The surface covered by the binder, a nanobody, lay on a bacterial phosphoribosylpyrophosphate synthetase. It spanned helices, strands and loops, with greasy side chains set among acidic and basic ones. Every structure and outcome here was computed, and none rests on a binding measurement.

Target sequence, possibly a single domain: MSKYNYDTLSEALEDLKERGYTADFGLRPYCLECLRLQLELGAGEFEVDEVHQFKDARRPAQVSSAVYAISSNKGIKGVLVDTRGVCADSVIPEMALKLGKSHLH

Starting nanobody: QVQLQESGGGLVQAGGSLRLSCAASGSGFRIIVMGWYRQAPGKEREFVATINDDGRTRYADSVKGRFTISRDNAKNTVYLQMNSLKPEDTAVYYCAVYTVGKGTNGEVHEYWGQGTQVTVSS

Backbone model:
């Protein structure tokens, strides 16, 4: 239950990496991209397994970062880090829905 | 436990063509991306081309229109057709293969070939 609660971004990333979330994804308007693998995942090609949010001590009233644990239909797992909280504003509706749906917890 | 066998390098005149091959062998894994990187003397290794398991391709800008990557999934083999070769294409070409093991926790493993020399003379 609570073993997926993290105090810091670094703690979350280390634990997710140990649990197989080793790819680093970047966000594009229509897909996730892993540059190391030269791979793109459209909205129908991944699921968000976990979302972890962290407050910036300099701006405590504002979510300063989020980590998304991503699994794909190719068996690849990885992370998307959103340091500015702008994912929903920079993507097409299918991507926004997929990423925002996991926030509602 | 992936083993890579590269072939097809050599010496060629500018304007000529070569075809590189890289065969992956072993069991207990699924190949998700295969590709080619190259390293010229005194330079860092650079991306050339990749192809994923659904056929989508990516190319470095410097080779677009001249190089074509393709894949034979039955043989787990990737090919790089190199046309209109230039002296600037001279490098050691490395096959790269990215896998997910069957029954693994989604972890990606990276394998590299030993490299094959391509030399383009003017």
């Amino acid at each position: 239950m609570s073993k997926y609660n993290y105090d810091t971004l670094s703690e979350a990333l280390e634990d997710l990496k140990e649990r197989g979330y080793t790819a680093d994804f970047g966000l594009r308007p229509y897909c996730l991209e892993c540059l190391r693998l030269q791979l793109e995942l459209g909205a129908g090609e991944f699921e968000v397994d976990e979302v972890h949010q962290f407050k910036d001590a300099r701006r405590p009233a504002q979510v300063s970062s989020a980590v998304y644990a991503i699994s794909s239909n190719k068996g690849i797992k990885g992370v998307l880090v959103d340091t500015r909280g702008v994912c929903a504003d920079s993507v097409i509706p299918e991507m926004a829905l997929k990423l925002g749906k996991s926030h509602l917890h | 436990q992936v083993q890579l066998q590269e072939s097809g390098g050599g010496l060629v005149q500018a304007g000529g063509s070569l075809r590189l091959s890289c065969a992956a062998s072993g069991s207990g894994f699924r190949i998700i991306v295969m590709g080619w990187y190259r390293q010229a003397p005194g330079k860092e290794r650079e991306f050339v081309a990749t192809i994923n398991d659904d056929g989508r391709t990516r190319y470095a800008d410097s080779v677009k229109g001249r190089f074509t990557i393709s894949r034979d999934n039955a043989k787990n083999t990737v090919y790089l057709q190199m046309n209109s070769l230039k002296p600037e294409d001279t490098a050691v070409y490395y096959c790269a293969v990215y896998t997910v093991g069957k029954g693994t926790n989604g972890e990606v493993h990276e394998y590299w070939g030993q490299g094959t020399q391509v030399t383009v003379s003017s």

Numbering runs sequentially along each chain, without an antibody scheme. Every change was made in the nanobody, and each mutant was built from and compared with the incumbent, the best design so far. The starting design had no reliable placement on the target.

T50->R/Y98->F, in CDR2 and CDR3 respectively, was computed to be unfavorable. It added a long cation and removed an aromatic hydroxyl. Neither mutant nor parent could be placed with confidence, so contacts could not explain the difference.

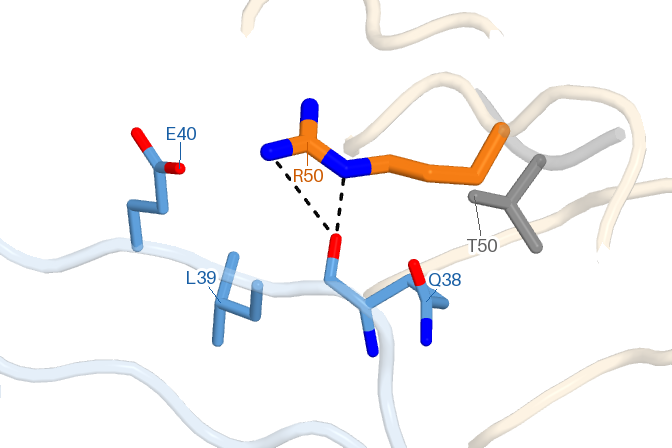
T50->R near target Q38, L39 and E40, with the old side chain gray, the new one orange and target residues blue, as in all close-ups. Dashes in these pictures mark polar contacts in a single prediction; only those that persist from model to model count as bonds in the text.

Y98->F/T104->G, both in CDR3, gave a predicted gain and became the incumbent. A defined pose emerged, with F98 resting against target L37 and G104 making no lasting contact. A purely nonpolar ring suits a leucine, and glycine may have let the loop bend, but neither change was tested alone.

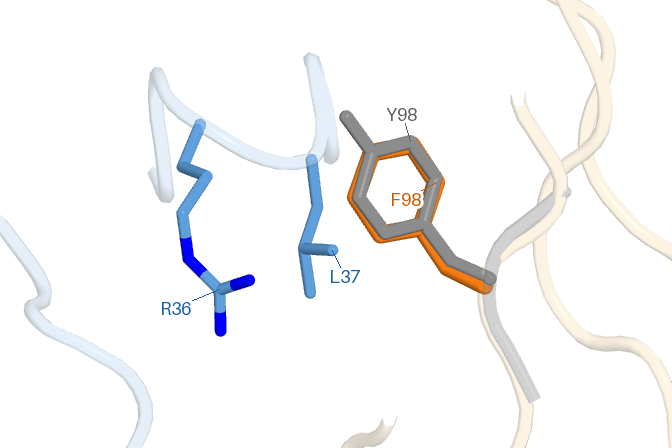
Y98->F beside target R36 and L37.

T50->Q/G106->Y was predicted to be very harmful. In the incumbent, T50 lay against target Q38, and G106 in CDR3 formed a backbone-to-backbone hydrogen bond with target K77. The mutant had no dependable pose. Such close backbone pairing may leave no room for a ring, though the longer glutamine could also have interfered.

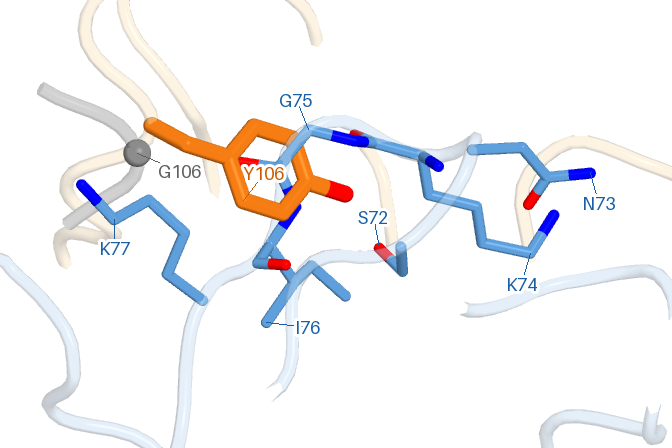
G106->Y, overlaid on the incumbent's pose, with target S72 through K77.

A large predicted loss followed F98->E/V100->M in CDR3. F98 had covered target L37, while V100 had only grazed target K74, G75 and I76. The pose became uncertain, plausibly because a carboxylate pays to shed water beside a leucine and gets nothing back. Methionine's share was unknown.

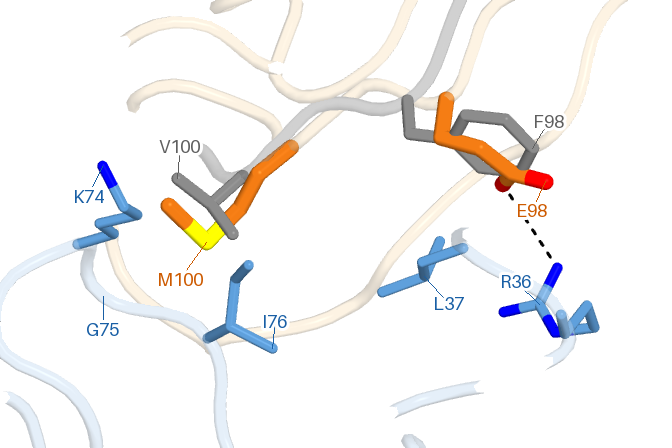
V100->M and F98->E with target R36, L37, K74, G75 and I76.

I32->R/V108->N was computed to be strongly unfavorable. I32 in CDR1 had leaned on target I76, and V108 in CDR3 on both L37 and I76. With a charge and an amide in their place, no convincing complex formed, suggesting that this patch needed nonpolar partners.

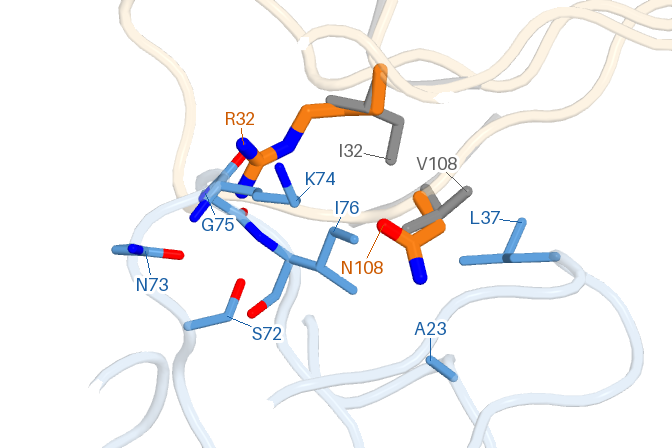
V108->N and I32->R, overlaid on the incumbent's pose, around target L37, K74 and I76.

N105->D/E107->R, in CDR3, was predicted to be helpful and was carried forward. E107 had simply rested on target T22. R107 lay along G20 and T22 and hydrogen-bonded to the backbone of target K17 and E18, a natural role for arginine, which can donate to carbonyls at the end of a helix. D105 gave up the backbone hydrogen bond that N105 had made to target K77 and only brushed R19, G20 and K77. Elsewhere, binder R58 no longer sat close to the like charge of target R28. The arginine looked the likelier contributor, though the pair was not separated.

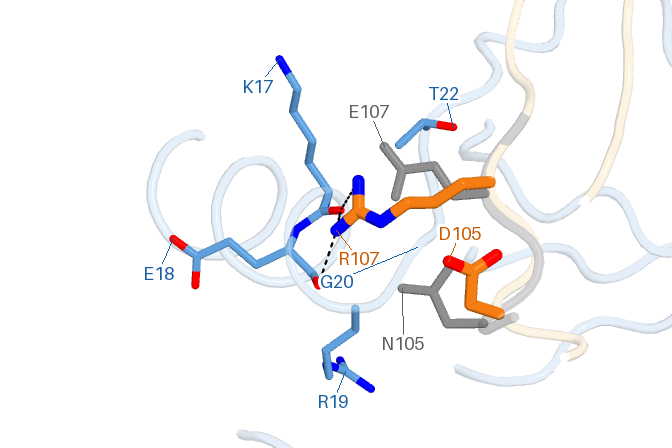
E107->R and N105->D with target K17, E18, R19, G20 and T22.

I32->V was predicted to be harmless but no improvement, so the incumbent stayed. The smaller branched side chain still met target I76 and also touched K74. Binder D105 gained a backbone hydrogen bond to target K77, while binder R58 again approached target R28, effects that may have offset each other.

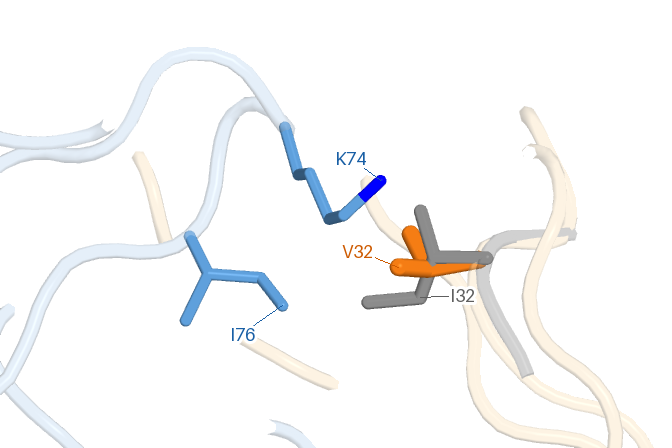
I32->V beside target K74 and I76.

For G106->V/R107->K, the result was a large predicted loss. G106 had paired with the backbone of target K77, and R107 had bonded to that of K17 and E18, but the mutant could not be reliably positioned. Valine restricts the backbone, and lysine keeps the charge without arginine's broad, flat hydrogen-bonding head. Either could have mattered.

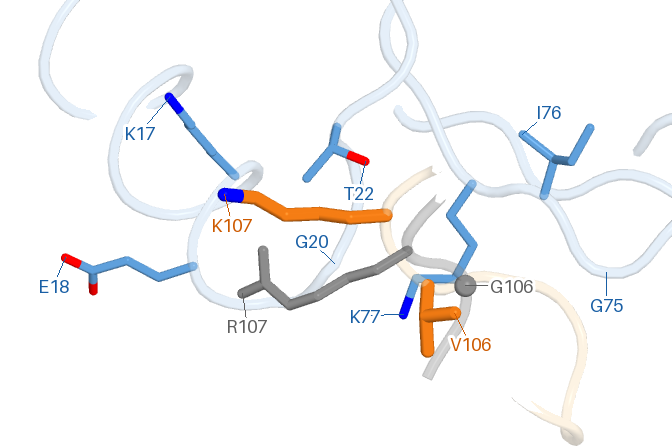
R107->K and G106->V, overlaid on the incumbent's pose, with target K17, E18, T22 and K77 among the residues drawn.

N52->V in CDR2 was computed to be favorable and joined the incumbent. The asparagine had only skimmed target Q38, L39 and K74, whereas valine settled against L39. Binder I32 also gained contact with target K74, and binder R56 a hydrogen bond to the backbone of target E40. This change came alone, so the credit was its own. A compact nonpolar group probably suited the leucine better than an amide had.

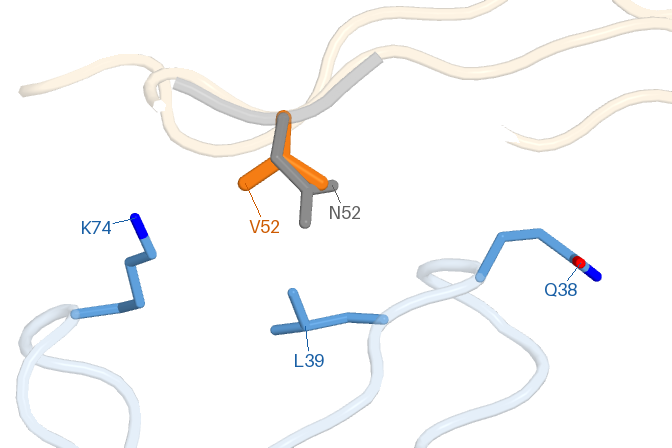
N52->V with target Q38, L39 and K74.

V52->Y/R58->K, both in CDR2, produced a predicted loss. Tyrosine kept the contact with target L39, added one with Q38 and hydrogen-bonded to the backbone of Q38 and E40. Lysine preserved R58's salt bridges to target E33 and E40 and its hydrogen bond to Q38, but no longer lay against E40. The contacts did not clearly explain the result, a reminder that extra hydrogen bonds need not improve a design.

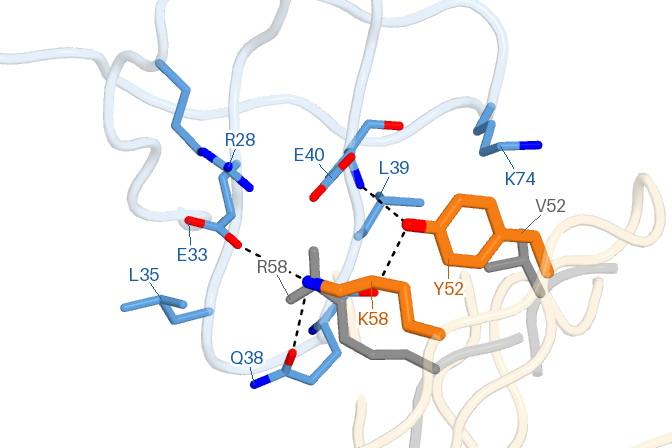
R58->K and V52->Y with target residues including E33, Q38, L39 and E40.

D53->N, in CDR2, was predicted to be severely harmful. The aspartate had formed a salt bridge with target K74, and without it the pose was in doubt. Asparagine is nearly the same size and shape, so the missing negative charge was the likely cause.

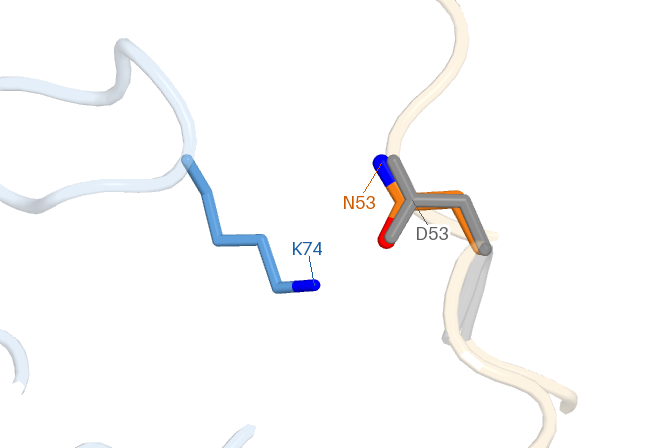
D53->N, overlaid on the incumbent's pose, beside target K74.

R56->Y/G106->D was computed to be highly unfavorable. R56 in CDR2 had bonded to the backbone of target E40 and formed a salt bridge with E45, despite lying near the positive K74. Tyrosine could not supply that charge, and aspartate put a side chain where G106 met target K77. No trustworthy pose remained to distinguish the two effects.

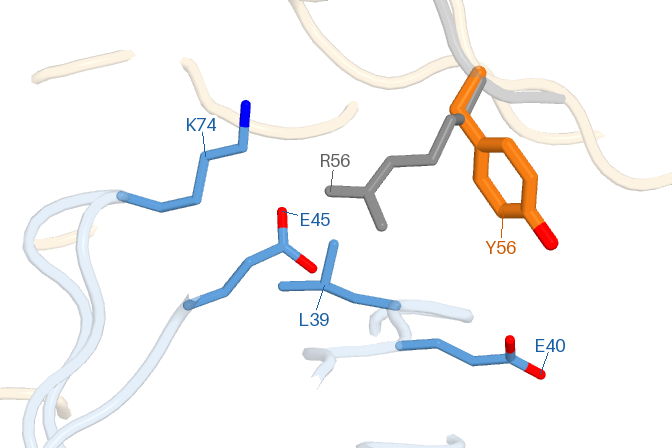
R56->Y, overlaid on the incumbent's pose, with target L39, E40, E45 and K74.

R56->G/G106->R brought a steep predicted loss and left the complex ill-defined. Glycine removed the side chain that had reached target E40 and E45, while arginine added bulk at the K77 backbone pairing. Aromatic, branched, acidic and basic replacements for G106 had now all fared badly. That suggested a need for glycine itself, although each had come with a second change.

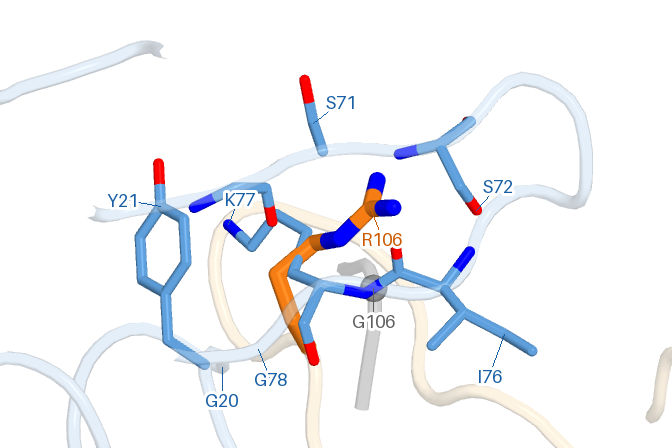
G106->R, overlaid on the incumbent's pose, with target G20, Y21, I76 and K77 among the residues drawn.

R58->G/F98->L was predicted to be very harmful. R58 had tied together target E33, Q38 and E40, and F98 had covered L37. The mutant found no credible placement. Losing the arginine's whole network seemed the more drastic step, but leucine, though nonpolar, may also have been a poor substitute for the ring.

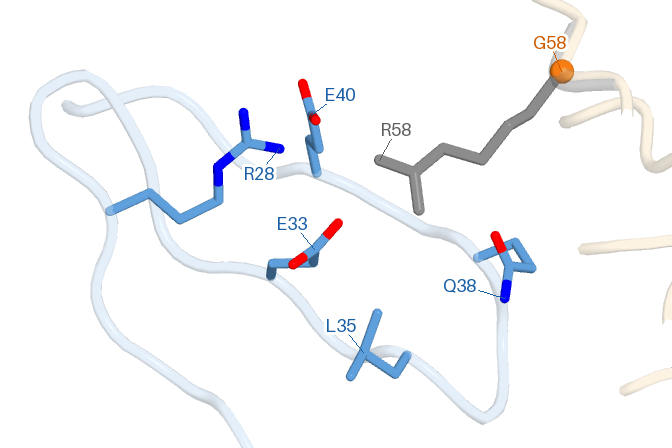
R58->G, overlaid on the incumbent's pose, with target R28, E33, L35, Q38 and E40.

I32->K was computed to be strongly unfavorable. Isoleucine had nestled against target K74 and I76, and with lysine the pose became unreliable. A cation there would probably face both a like charge and a greasy surface, which fitted the earlier result with arginine and the tolerance of valine.

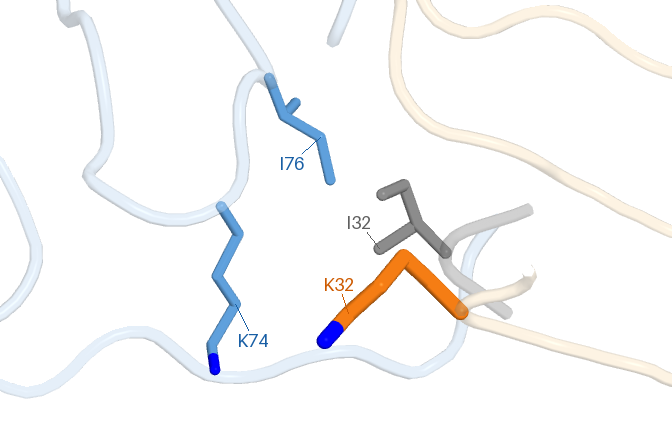
I32->K beside target K74 and I76.

T99->A/G101->R, in CDR3, yielded a predicted gain and became the incumbent. Neither position made a persistent contact with the target before or after, so contacts did not account for it. An effect on loop shape or overall charge was possible.

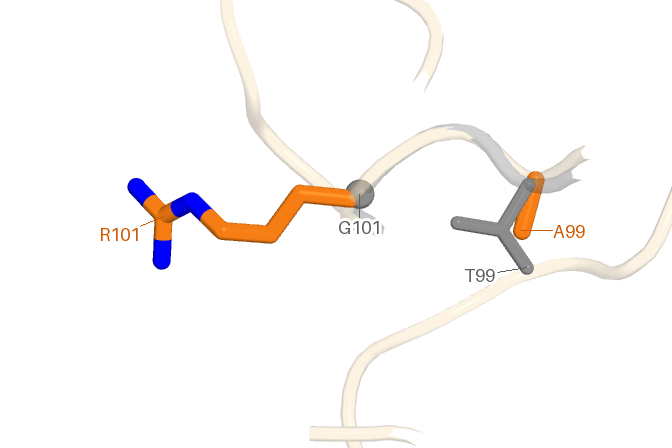
T99->A and G101->R, with no target residue near enough to be drawn.

I32->V/D53->N resulted in a large predicted loss. Here a pose survived: V32 touched target K74 and I76 as isoleucine had, but N53 made only glancing contact with K74 in place of the salt bridge. Binder R58 also stopped resting on target E33. The earlier single changes pointed to D53->N as the main cause.

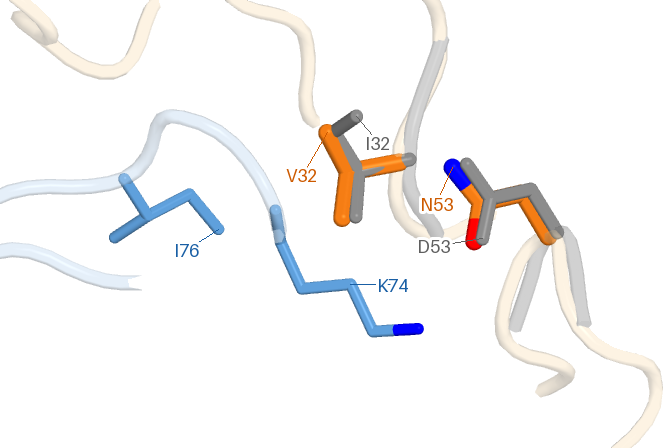
I32->V and D53->N with target K74 and I76.

The best design overall carried N52->V/Y98->F/T99->A/G101->R/T104->G/N105->D/E107->R. It was predicted to be far better than the start, with a confidently modelled interface.

Final nanobody: QVQLQESGGGLVQAGGSLRLSCAASGSGFRIIVMGWYRQAPGKEREFVATIVDDGRTRYADSVKGRFTISRDNAKNTVYLQMNSLKPEDTAVYYCAVFAVRKGGDGRVHEYWGQGTQVTVSS

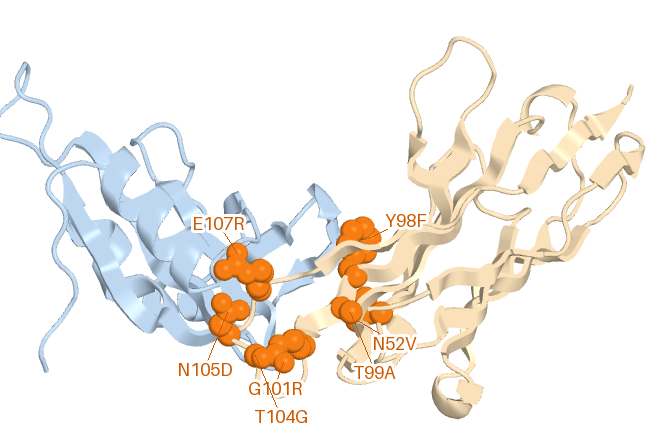
The final complex, with the target pale blue, the binder pale orange and side chains that differ from the start as orange spheres.

On this target, the predictions favored nonpolar cover for the exposed leucines and isoleucine: binder F98 and V108 on L37, V52 on L39, and V100 plus isoleucine or valine at 32 on I76. Around that core they favored matched charges, most clearly binder D53 against target K74, along with R58 against E33 and E40 and R56 against E45. In the final model, binder D54 also paired with target K74 and E110 with R36, though neither was varied. The target's backbone mattered too, with G106 pairing at K77 and R107 reaching K17 and E18.

The clearest things to avoid, according to the predictions, were a positive charge at binder position 32 and the loss of the negative one at 53. Paired changes argued more tentatively against any side chain at 106, polar residues at 98 or 108, enlarging T50 or V52, and replacing the arginines at 56, 58 and 107.